The nanobody covers a stretch of strands and adjoining loops on a minor tail protein from Nymbaxtervirinae, a surface that mixes aromatic and other nonpolar side chains with polar and charged ones.

Target sequence: MAKIESGTGFWLHTPRDVDPRSPSWFNANVGYQIEDGVLRLYFVTTTEHEADKYGNEQTTSNELMAVYGPGGWLKLDFTRGEPQGT

Starting nanobody: QVQLQESGGGLVQAGGSLRLSCAASGSSVSYNNVTWYRQAPGKQREWVATMLPDGDQLYASSVEGRFTLSRDNAKNTVYLQMNSLKPEDTAVYYCNLSSYYGDYWGQGTQVTVSS

Structure prediction before any mutation:
Amino acid sequence: MAKIESGTGFWLHTPRDVDPRSPSWFNANVGYQIEDGVLRLYFVTTTEHEADKYGNEQTTSNELMAVYGPGGWLKLDFTRGEPQGT
Amino acid sequence: QVQLQESGGGLVQAGGSLRLSCAASGSSVSYNNVTWYRQAPGKQREWVATMLPDGDQLYASSVEGRFTLSRDNAKNTVYLQMNSLKPEDTAVYYCNLSSYYGDYWGQGTQVTVSS
């Protein structure tokens, strides 16, 4: 499966947007994965702890929030402030 | 300035129900994601449910089928109806409004589910 990306906020545009100028903003705690046109969103939690047997001091867990199939989402927008409605 | 006020928490027996409210001012619940989180003592904050601007509702697997979001745009308020409550649902419940300009939090409301 494709890697889950997180740590950056983004706008999600879907065909169901109520107003073209107000898609959904997801903050840096929401990760995304795109594979074969399917978008998956995850709530991402990072826990710091003492080093484990592999030397890792952080554990990341991902809880699936949503799956958008092909045609259920239009784009993720990582640029500039407010989304454009024109 | 954005302000969020949670209400509706309390003590309830297992199997019971509560309805939480998140009333917002200074920002719109109809144009921003509104999320419920919860945190029990000694545990990390846990995602519970998110209401999207288009009305789509996302739930954590631990609450799906038992908790239901709703929204009253005229009152600028999001509700969390919690049914079939279990002792493991005991936590402080926080409302969050996520906008491009920032994340805003309420003070939390205590939910205690006794066996």

Every structure and every effect on binding here comes from a computer prediction, not a measurement. Residues are numbered sequentially along each chain, without an antibody scheme. Each mutant is made from the running best, initially the starting nanobody.

The first mutant carries S98T and D103Q in CDR3. S98 grazes target W25 and N27, while D103 rests against N27 and hydrogen-bonds to it. The mutant is predicted to bind far worse. It has no reliable pose, so neither edit can be singled out.

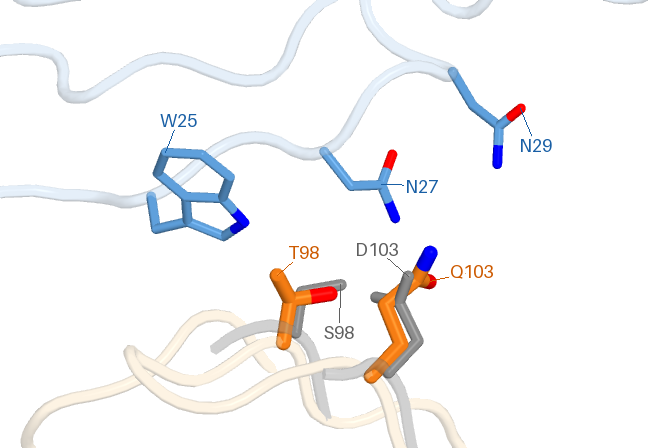
D103Q and S98T laid onto the earlier pose near target W25, N27 and N29, with old side chains gray, new ones orange and target residues blue. In every panel, a dashed line is a polar contact in that particular model; the text goes by what most predictions agree on, which may be fewer bonds.

D54F comes with Y100M. In CDR2, D54 meets target R16 through packing, a salt bridge and a backbone hydrogen bond; in CDR3, Y100 lies against target W11, W25 and G81. Predicted binding is far worse, and the new contacts are uncertain. Losing either the charge pair or the tyrosine ring could be responsible.

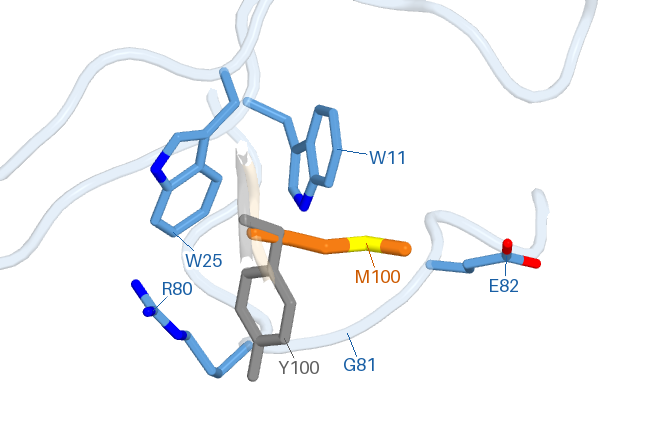
Y100M beside target W11, W25 and R80 to E82.

S99D changes a CDR3 serine that makes a backbone hydrogen bond with target W25. This edit is predicted to bind far worse, with no dependable placement. Aspartate could make the same backbone bond, so its added bulk or charge probably fits poorly beside the tryptophan.

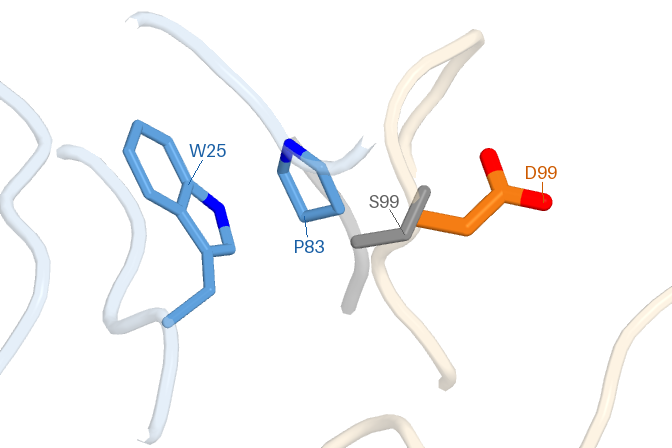
S99D near target W25 and P83.

L52T and Y101R alter a CDR2 leucine touching target F26 and a CDR3 tyrosine that contacts and hydrogen-bonds to target E82. The pair is predicted to bind far worse. Arginine could in principle pair with E82, but no trustworthy pose shows this, and the shorter threonine may cover F26 poorly.

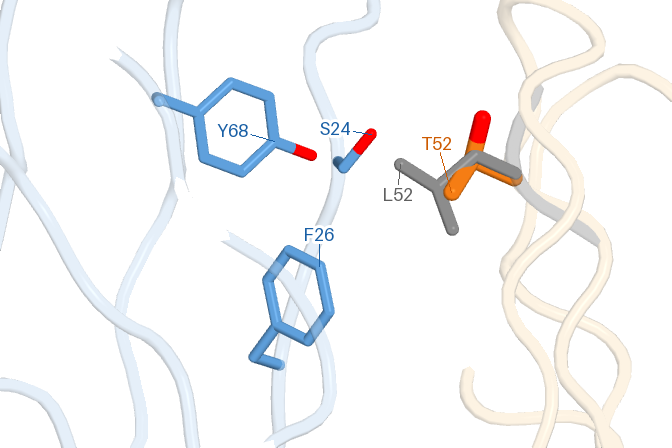
L52T laid onto the earlier pose, with target S24, F26 and Y68.

L52F and D54S enlarge the side chain on target F26 and remove the acid paired with target R16. The prediction is for far worse binding, without a settled pose. Crowding and the lost salt bridge are both possible causes.

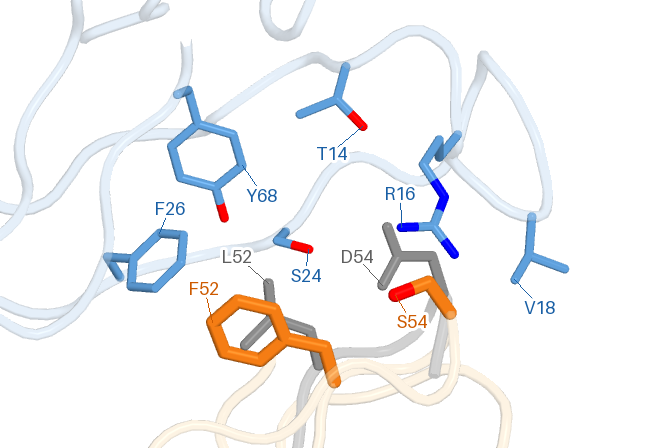
L52F and D54S among target residues including R16, S24, F26 and Y68.

L52F alone puts a ring next to target F26 while keeping the binder's D54. It too is predicted to bind far worse, so the loss does not require D54S. The pose is unresolved, but a rigid ring may not fit the space that the branched leucine fills.

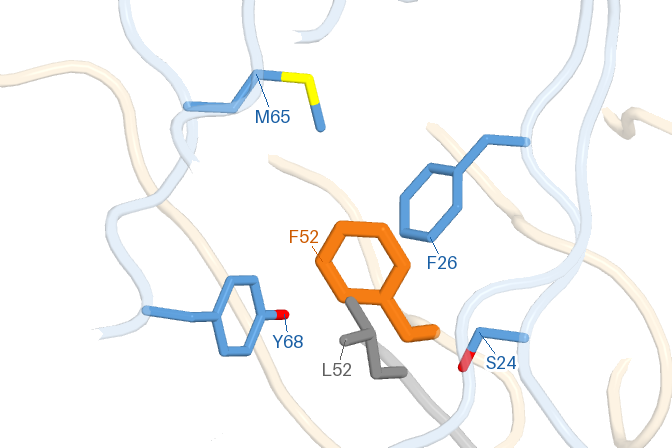
L52F with target S24, F26, M65 and Y68.

Y101E substitutes an acid for the tyrosine hydrogen-bonded to target E82. The mutant is predicted to bind better and becomes the running best. E101 makes no lasting target contact, but its neighbor Y100 gains a backbone hydrogen bond to target R80 and packing against E82. Releasing the old contact may let CDR3 settle more closely around Y100.

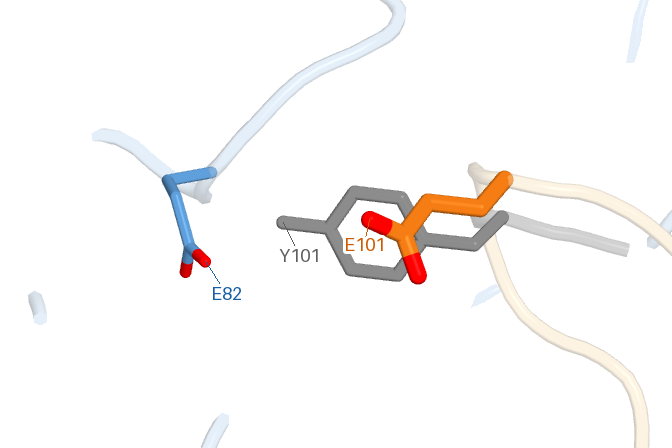
Y101E and target E82.

With E101 carried forward, L52E puts a carboxylate where leucine meets target F26. Binding is predicted to be far worse, and no clear pose emerges. Burying a charge against a phenyl ring is likely costly, since it sheds water without gaining a partner.

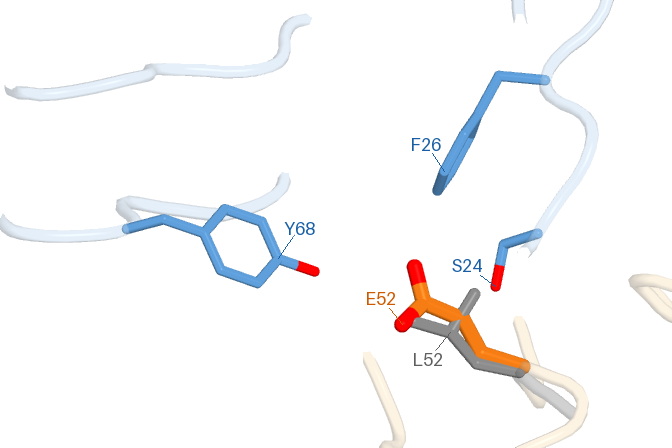
L52E laid onto the earlier pose near target S24, F26 and Y68.

L58Y is combined with Y100Q. L58 in CDR2 sits on target M65 and A66, and Y100 now spans target W11, W25 and R80 to E82. This mutant is predicted to bind far worse and cannot be placed reliably. Extra bulk at 58 or the missing ring at 100 might explain it.

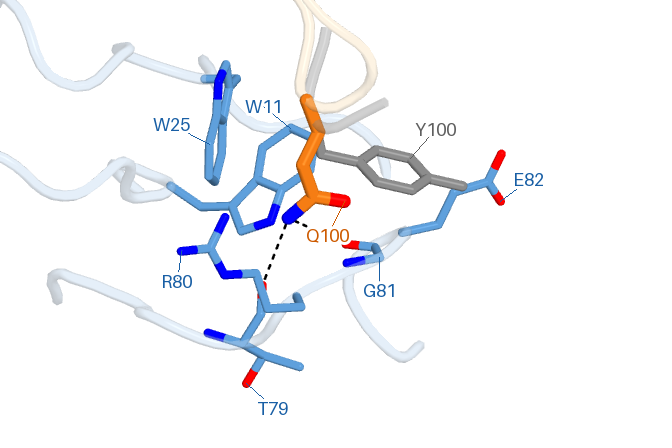
Y100Q beside target W11, W25 and T79 to E82.

L52F and S98T now appear together, changing the leucine on target F26 and a serine that, in the running best, hydrogen-bonds to target N27. Far worse binding is predicted, with uncertain contacts. Since L52F is already damaging alone, this says little about threonine.

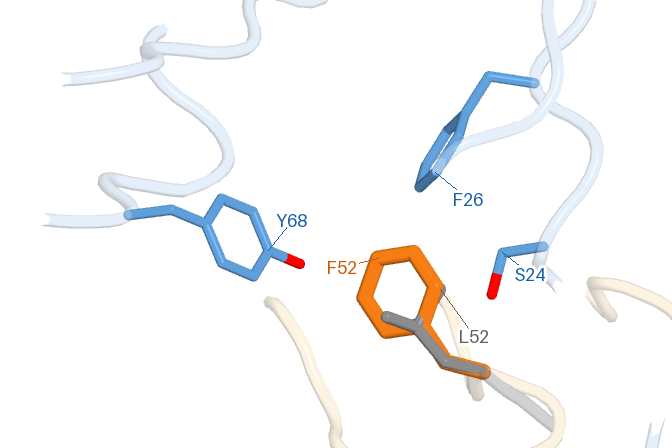
L52F laid onto the earlier pose beside target S24, F26 and Y68.

Y100N changes only the tyrosine lying between the target tryptophans and the R80 to E82 loop. It is predicted to bind far worse. No firm pose remains, but a small polar amide probably cannot replace the ring's broad contact with target W11 and W25.

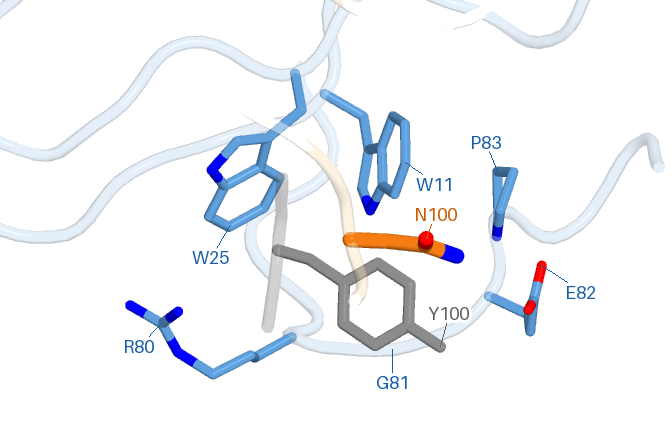
Y100N laid onto the earlier pose, with target W11, W25 and R80 to P83.

L52Q offers target F26 a neutral amide in place of leucine. The mutant is predicted to bind far worse, again without a credible pose. Charge alone therefore cannot explain this position: the phenylalanine, glutamate and glutamine results suggest a need for both leucine's shape and its nonpolar surface.

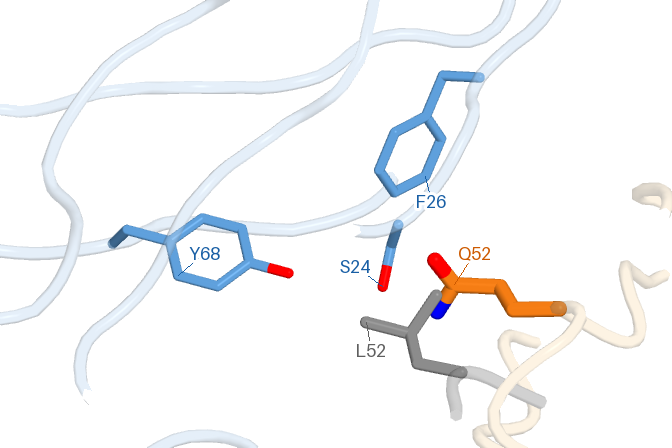
L52Q near target S24, F26 and Y68.

D54Q and D56E lengthen two CDR2 side chains. D54 holds the salt bridge to target R16, while D56 only brushes R16 and target Y68. The pair is predicted to bind better, and both edits join E101 in the running best. Q54 lies against target R16 and D17, E56 packs against R16 and Y68 and hydrogen-bonds to Y68, and the binder's L52 gains contact with target S24. Glutamate's extra reach may keep a negative charge near R16 while neutral glutamine sits more easily beside D17, though the two contributions are not separated.

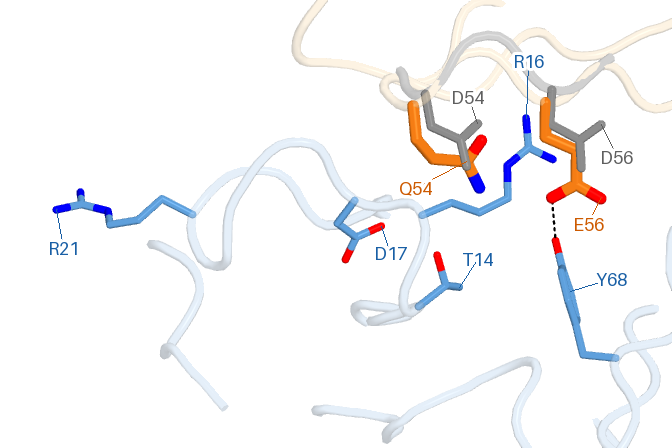
D54Q and D56E with target T14, R16, D17, R21 and Y68.

Y31S trims a CDR1 tyrosine that skims target S22 and P23. It is predicted to bind about as well, and the running best keeps Y31. S31 has no persistent target contact, suggesting that this peripheral ring contributes little.

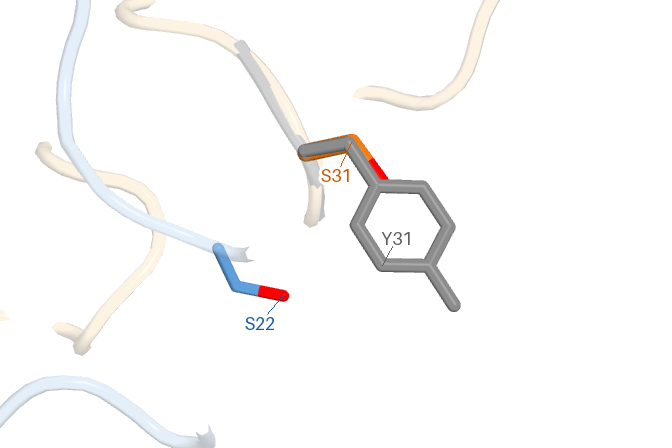
Y31S near target S22.

G55L and L58F add bulk to CDR2, where G55 lightly touches target R16 and L58 covers target M65 and A66. The mutant is predicted to bind worse and is not kept. L55 finds no steady partner, and F58 retains leucine's contacts. Binder Q54 and S61 gain hydrogen bonds to target S24 and E63, respectively, but binder P53 loses its packing on S24. The loop may shift unfavorably, though the contacts do not clearly explain the loss.

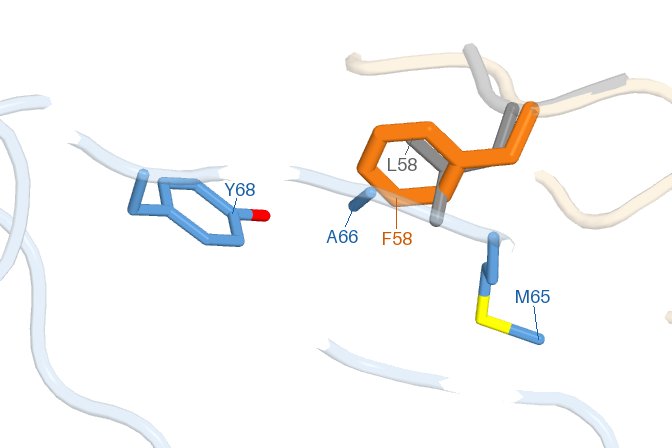
L58F beside target M65, A66 and Y68.

E56R and S98R introduce two arginines, replacing the glutamate against target R16 and Y68 and the serine bonded to target N27. Predicted binding is far worse, with no assured pose. Repulsion from R16 and crowding near N27 are both plausible.

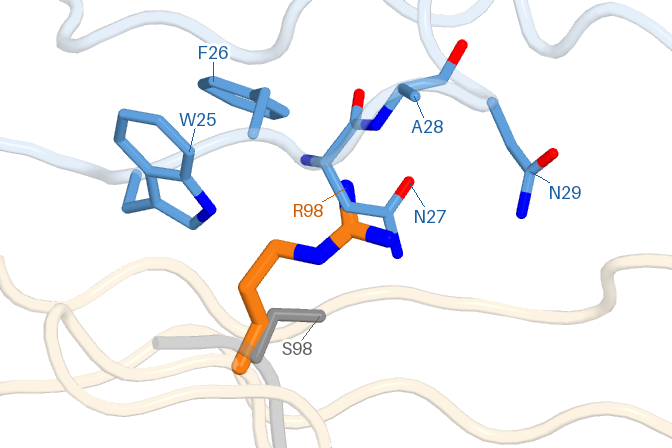
S98R laid onto the earlier pose along target W25 to N29.

G55A with S98R adds a methyl at the edge of target R16 and again replaces the serine at target N27. This pair is also predicted to bind far worse, and its contacts are unresolved. The shared arginine is the natural suspect, perhaps too large for this spot, but it is never tested alone.

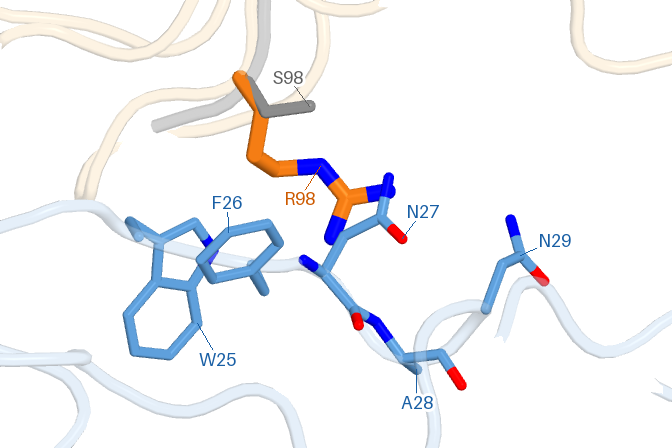
S98R laid onto the earlier pose, with target W25, F26, N27, A28 and N29.

L52P and Y100K replace the leucine on target S24 and F26 and the tyrosine on target W11, W25 and R80 to E82. The mutant is predicted to bind far worse and lacks a reliable pose. Proline may distort CDR2, and lysine offers no flat face to the tryptophans.

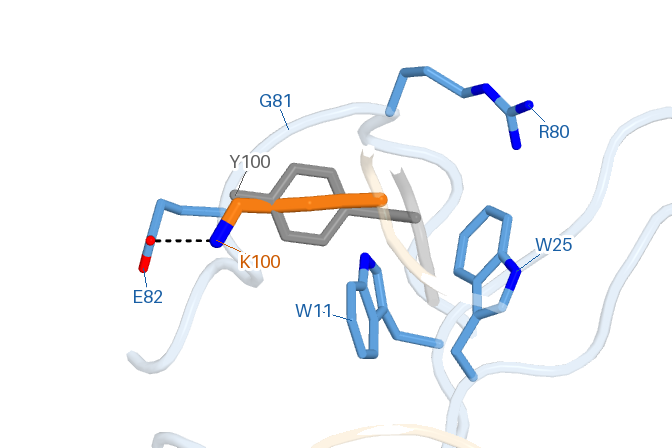
Y100K near target W11, W25 and R80 to E82.

The best design overall carries D54Q, D56E and Y101E. It has a confidently modelled interface and is predicted to bind far better than the start.

Final sequence: QVQLQESGGGLVQAGGSLRLSCAASGSSVSYNNVTWYRQAPGKQREWVATMLPQGEQLYASSVEGRFTLSRDNAKNTVYLQMNSLKPEDTAVYYCNLSSYEGDYWGQGTQVTVSS

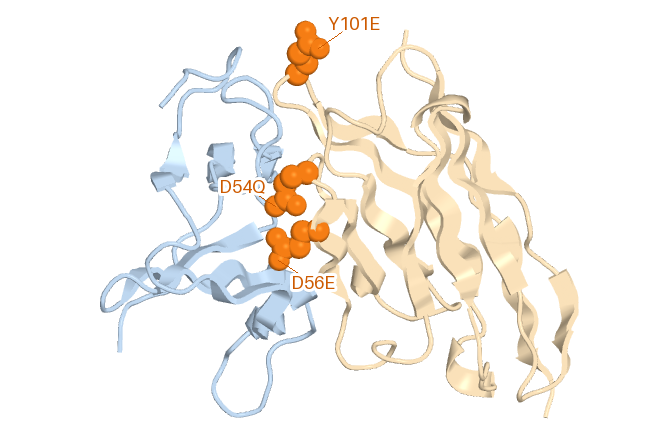
The final complex, with the target pale blue, the binder pale orange and the side chains changed by D54Q, D56E and Y101E as orange spheres.

Against this target, the predictions favor leucine at binder position 52 on target F26, tyrosine at 100 against target W11 and W25, and serine rather than aspartate at 99. At 101, glutamate is preferred to tyrosine despite making no steady contact. Paired edits suggest, less firmly, a neutral amide at 54 with a long acid at 56 around target R16 and Y68, a small serine at 98, and keeping G55 and L58.

The modelled interface also rests on positions that were never varied: binder N33 bonds to the backbone of target W25, framework Y37 and W47 cover target F43, and framework Q44 and S61 bond to target T47 and E63. The predictions argue against aromatic or polar replacements at 52 and a small polar residue at 100, and probably against arginine at 98.